Student: The target is a Corynebacterium minor tail protein, or possibly one domain of it: MEVVMKTPFGDSWDLLGSPLTSQVMAPLGALQTLVGSVVRNDVARPGGVGVIPGQTKFGALQTTVDFFVQSDDLAATDMKFRKAFSLWSESAAPVVVEVDAGHAMGRFYWDLWLAQPLPVWSVRPDRVDSETISAQLFNPIGLARSDPMAGENIVTVTNHGDVTVYPDFVYSGSGGVVETPSGAVFTLPDVEEFTVIKTDPMNLKIDGVFPEGIPPMSVGQWILPPGVKAVWDIRVINPWS

The starting design is a 65-residue minibinder: MTDEELAKAIFEEFKDEIEDDLEDMDDLELIVLAKEKVRHRGSTKLFAALVKLLKALKEEKEEKK

Structure prediction before any mutation:
Amino acid sequence: MEVVMKTPFGDSWDLLGSPLTSQVMAPLGALQTLVGSVVRNDVARPGGVGVIPGQTKFGALQTTVDFFVQSDDLAATDMKFRKAFSLWSESAAPVVVEVDAGHAMGRFYWDLWLAQPLPVWSVRPDRVDSETISAQLFNPIGLARSDPMAGENIVTVTNHGDVTVYPDFVYSGSGGVVETPSGAVFTLPDVEEFTVIKTDPMNLKIDGVFPEGIPPMSVGQWILPPGVKAVWDIRVINPWS
Amino acid sequence: MTDEELAKAIFEEFKDEIEDDLEDMDDLELIVLAKEKVRHRGSTKLFAALVKLLKALKEEKEEKK
């Protein structure tokens, strides 16, 4: 198992490392809460037996992680650590926690921002060589993402994640006929410059595109015209298992 | 900031790291790299702009050989 924290400034720390190998670590159990959540609004049954279950939704991630920070120059390391994090905004670069649990699904990524400012140190970093920083972390989607994948011509999407995968189509010049996994057909328009067409129903911008996705634990195949590529990723609520 | 301006800012942050590897990337690998660098951002214009910058750099380096 590998867990690596990467910063927008090019720093990289092995969170499961030792004081000899890493300046920033997550102590035993500190990462247990770095798992997404589900929300249902269940309604109590009038007869007093159980509930009428609501539709499952995925909540935002908001959790606290304790980081152990140590070095020969803790004042410099503390400053570097604190500079890595930003509060959420569309333009703010996240800290990325990369999770390789050693299973066949590969590596997943948590994009993380601050939910709240980092706490002030309790002991001056120039007086000690180690400290613990409790970070309140935020991910608005509540899902870890895989590496992106791409394909052309005949594209097979296997979704072992927790949400439906809708591929993007990318191309320039001539579009053409796309056949979806269900056998539906639609025509991508000709474009003058390199263009990305989303197929997610929540983001559909082009008339005539048939929004079809691959549900969790399912596989499907698109047939694409020449020059059109598909791009997607897999998203999971729990990258640890 | 426009999507084009943001794409250029992102591109400048990493281009030196990949410049030597870029000649060996095919179109699918280049698209995957661009998608990786846009991370959480959902803007299709940002993604497209980053792909264009990468293709332009690759073409420039091939012309200088």

How does it sit?

Tutor: On the binder's second helix, Leu28, Ile31 and Val32 cover target strands around Ala150 and Val170, while Lys35 pairs with target Asp168. Loop residue His40 meets target Trp88 and Trp113, and the third helix lies across target Val196 and Phe194. Every structure and effect here is a model's prediction, untested by experiment.

Student: What do the binder mutations Phe47Trp and Val51Phe do?

Tutor: Predicted affinity is much lower. Both keep their target partners, and Trp47 adds Asp168, but binder Lys35 loses target Val231. The larger rings may crowd the interface.

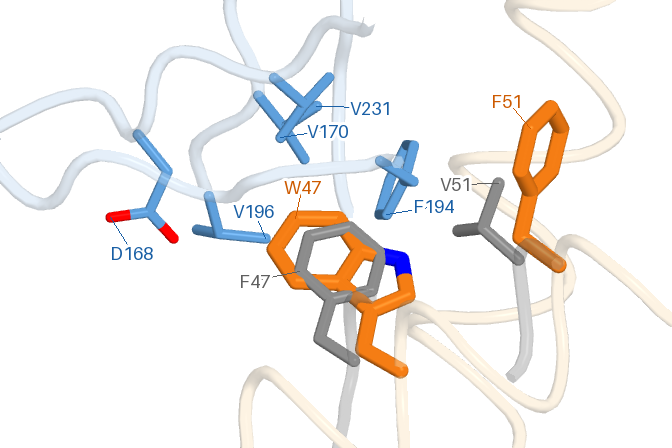
Phe47Trp and Val51Phe near Val170, Phe194 and Val196, with old side chains gray, new ones orange and target residues blue. Dashes in these pictures mark polar contacts in a single prediction; the text follows the consensus of the predictions, so the two can differ.

Student: And Leu28Ile with Ala48Arg?

Tutor: This variant has far lower predicted affinity and no reliable placement. Leu28 lay against target Ala150 and Gly151, and Ala48 against Phe194. Altered branching or arginine's bulk could be responsible.

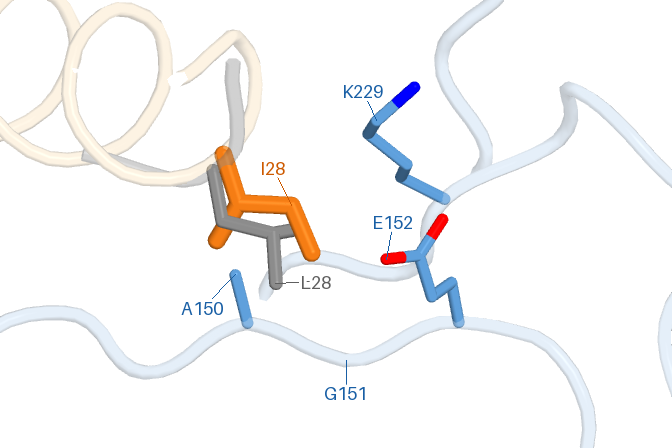
Leu28Ile beside target Ala150, Gly151, Glu152 and Lys229.

Student: What about Thr44Met and Ala48Lys?

Tutor: Predicted affinity is much lower, and the binding mode becomes uncertain. Thr44 rested on target Val196 and Lys198. Both replacements are longer, and the lysine adds positive charge near that target lysine.

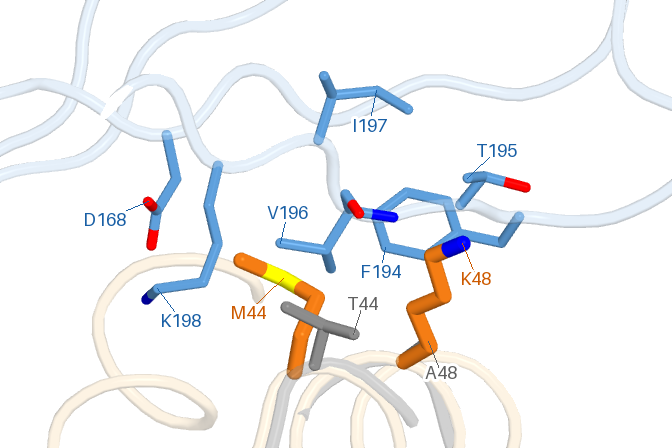
Thr44Met and Ala48Lys, laid onto the earlier pose, near target Phe194, Val196 and Lys198.

Student: How about Asp27Glu with Val32Trp?

Tutor: Far lower predicted affinity, with no convincing complex. Asp27 only grazed target Lys229, whereas Val32 sat against Pro148, Met149 and Ala150, so tryptophan's size is the likelier problem.

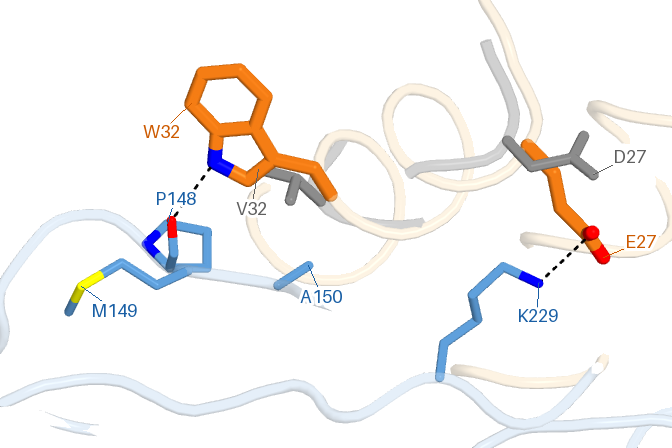
Val32Trp and Asp27Glu near target Pro148, Ala150 and Lys229.

Student: And Arg39Leu with Ala48Gln?

Tutor: Predicted affinity is lower. Leu39 removes a like-charge pairing with target Arg145, and Gln48 hydrogen-bonds to target Phe194's backbone. Both look helpful, but binder Val32 loses target Pro148 and His40 loses Trp113, which may outweigh them.

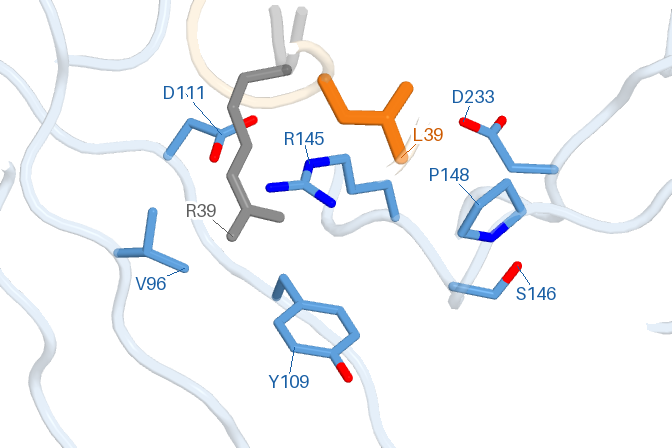
Arg39Leu near target Asp111, Arg145 and Pro148.

Student: What happens with Lys35Arg and Phe47Pro?

Tutor: Predicted affinity ends up much lower, without a dependable pose. Lys35 held the salt bridge, and Phe47 covered target Val170, Val196 and Val231. Proline removes that ring and probably disrupts the helix, though arginine may contribute.

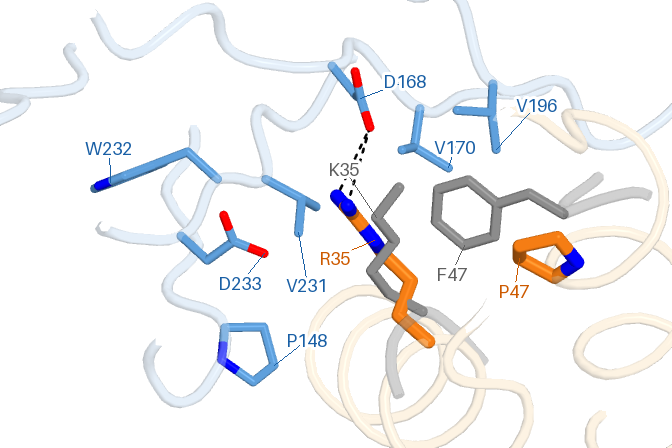
Lys35Arg and Phe47Pro near target Asp168, Val170 and Val231.

Student: And Glu13Gln with Val32Ala?

Tutor: Predicted affinity is much higher, making this the incumbent. Glu13 had no stable partner, but Gln13 hydrogen-bonds to target Ser91's backbone and touches Ala93. Binder Leu6 also reaches target Glu90 and Ser91, bringing in the first helix. Ala32 retains only target Pro148 and may let the binder settle closer. Neither mutation can be credited alone.

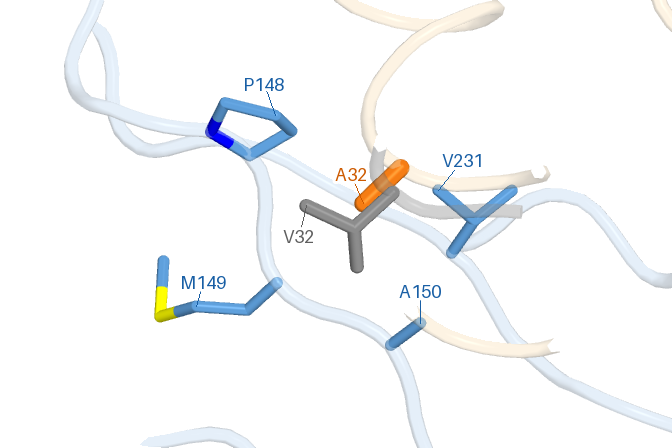
Val32Ala beside target Pro148, Met149 and Ala150.

Student: On that incumbent, what do Gln13Val and Lys52His do?

Tutor: They leave predicted affinity far lower. Valine's side chain cannot hydrogen-bond to target Ser91, and binder Leu6 leaves that loop too. His52 gives up lysine's salt bridge with target Glu193, so two separate attachments disappear.

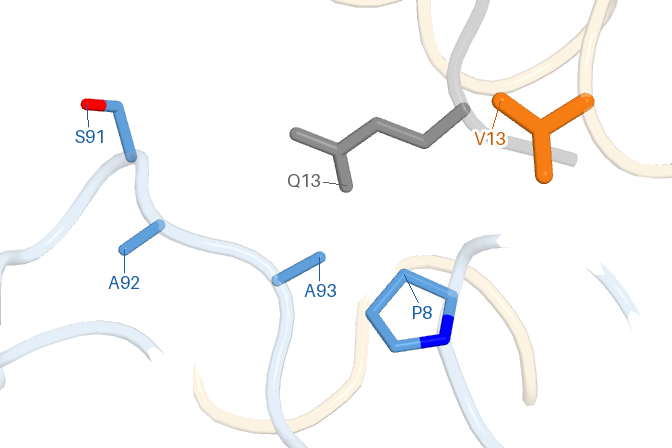
Gln13Val with target Pro8, Ser91 and Ala93.

Student: How do Thr44Ala and Lys52Arg fare?

Tutor: This variant's predicted affinity is higher, and it becomes the incumbent. Ala44 keeps target Val196 and Lys198 with less bulk and a stronger helical preference. Arg52 exchanges the Glu193 salt bridge for packing on target Phe194 and a hydrogen bond to its backbone. Either could explain the gain.

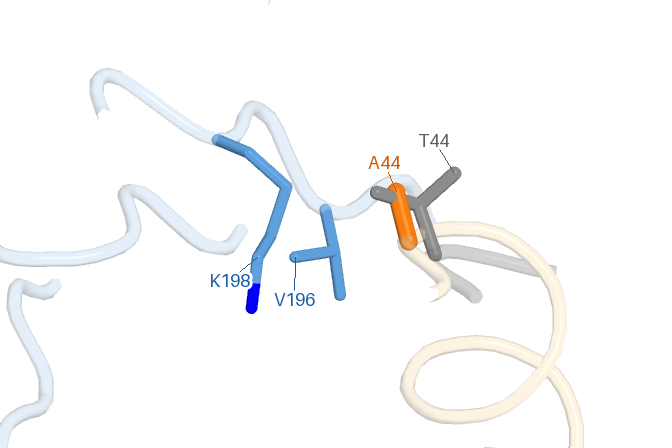
Thr44Ala against target Val196 and Lys198.

Student: What about Glu36Asn with Arg41Tyr?

Tutor: Much lower predicted affinity. Asn36 adds a hydrogen bond to target Arg145, and Tyr41 keeps arginine's bond to target Glu90's backbone. Binder His40 loses target Trp88, but the contacts hardly explain so large a drop.

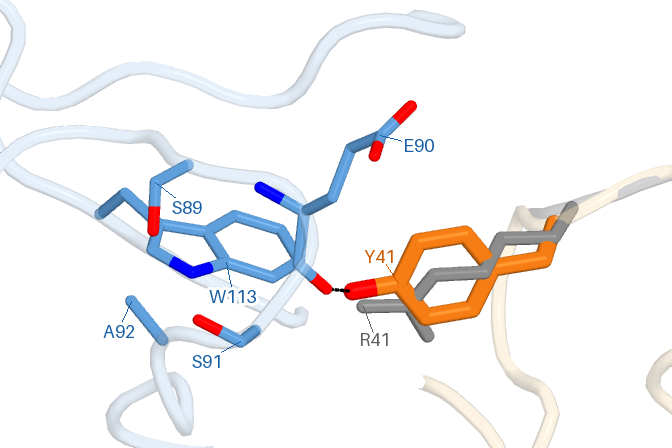
Arg41Tyr near target Glu90, Ser91 and Trp113.

Student: And Leu6Gln with Lys55Met?

Tutor: Predicted affinity is far lower. Met55 touches target Phe194 as lysine did, but polar Gln6 only brushes target Glu90 and Ser91, and binder Gln13 loses its hydrogen bond. Leucine's packing probably steadies the first helix there.

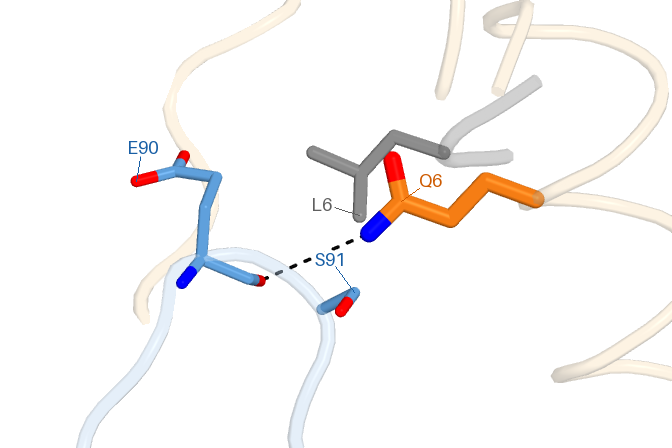
Leu6Gln beside target Glu90 and Ser91.

Student: What if Arg41Tyr comes with Gly42Asp?

Tutor: That pair also gives much lower predicted affinity. Previously peripheral, position 42 gains a salt bridge with target Lys198, but Tyr41 and Leu6 lose target Glu90, and Gln13 loses Ser91. Replacing flexible glycine may reshape the binder's loop, although tyrosine is common to both setbacks at 41.

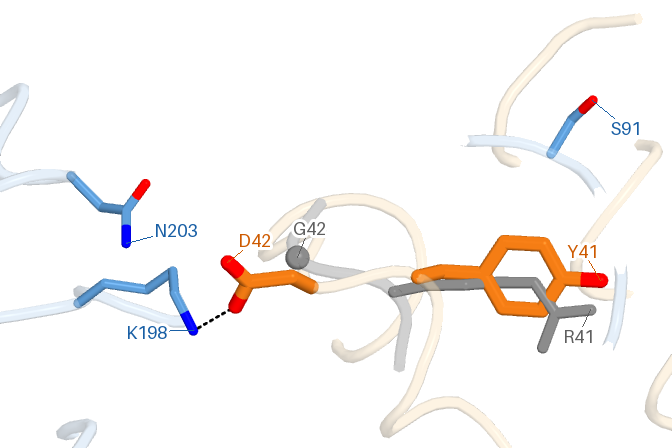
Arg41Tyr and Gly42Asp near target Ser91, Lys198 and Asn203, with the old binder laid onto the new pose.

Student: And Ile31Trp with Ala44Glu?

Tutor: Predicted affinity is much lower, and no credible pose emerges. Ile31 fitted among target Val170, Phe194 and Val231, where tryptophan may lack room. Glu44 could attract target Lys198, but also enlarges a closely packed position.

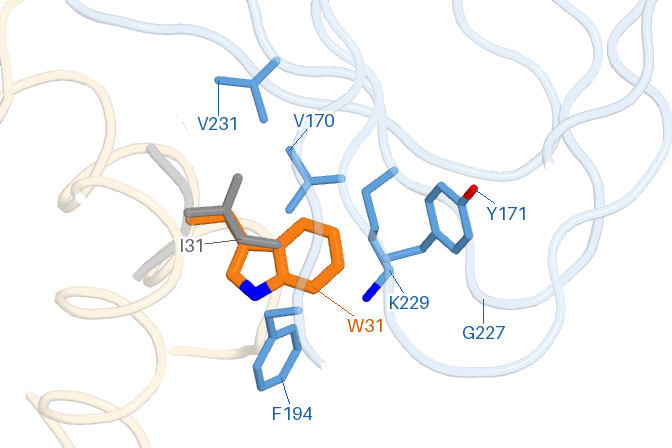
Ile31Trp among target Val170, Phe194 and Val231.

Student: How about Glu36Lys and Arg41Lys?

Tutor: The result is far lower predicted affinity. Lys36 gains a salt bridge with target Asp147 and hydrogen bonds to Tyr109 and Arg145. However, Lys41 loses the bond to target Glu90, and binder Arg39 loses its salt bridge with target Asp111. The new interactions apparently cannot compensate.

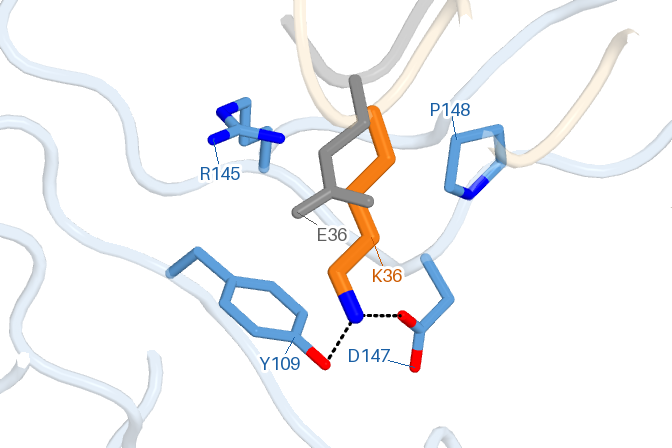
Glu36Lys near target Tyr109, Arg145 and Asp147.

Student: And Ala32Ser with Ala48Glu?

Tutor: Predicted affinity is essentially unchanged, so the incumbent stays. Ser32 keeps target Pro148, and Glu48 adds packing and a hydrogen bond to target Val196's backbone. Binder Ile31 and Phe47 lose target Val231, perhaps cancelling that benefit.

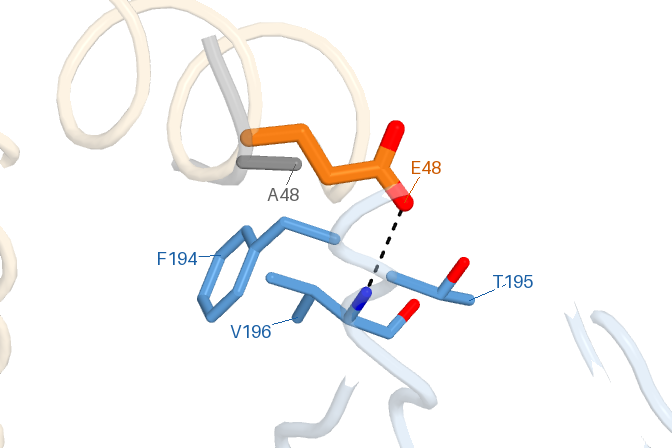
Ala48Glu beside target Phe194, Thr195 and Val196.

Student: Which design is best overall?

Tutor: The one carrying Glu13Gln, Val32Ala, Thr44Ala and Lys52Arg, with a confidently modelled interface and much higher predicted affinity than the start: MTDEELAKAIFEQFKDEIEDDLEDMDDLELIALAKEKVRHRGSAKLFAALVRLLKALKEEKEEKK

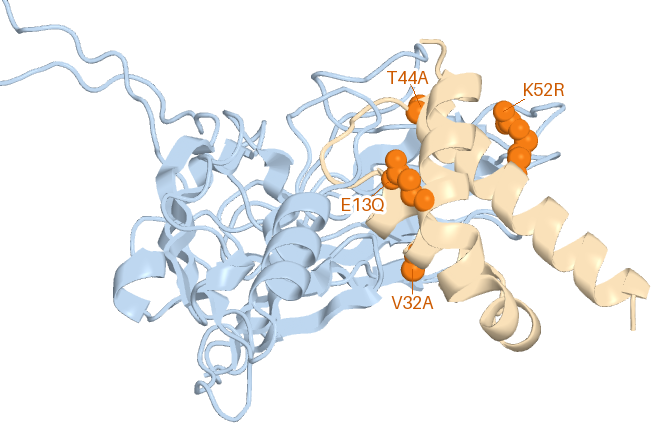
The final complex, target pale blue and binder pale orange, with changed side chains as orange spheres.

Student: So what does this target want?

Tutor: The predictions favor a hydrophobic core of binder Leu28, Ile31, Phe47 and Val51 over the target's strands and Phe194, with small side chains at 32 and 44. Around it, binder Lys35 and Arg39 pair with target Asp168 and Asp111, His40 packs against the target's tryptophans, and Arg52 bonds to Phe194's backbone. The target's Glu90 and Ser91 loop appears to suit nonpolar Leu6 and the hydrogen-bond donors Gln13 and Arg41.

The predictions argue against enlarged aromatics in the core, proline at 47, positive side chains at 48, and new polar contacts gained at the expense of existing ones. Since every variant pairs two mutations, these preferences for individual positions remain inferences.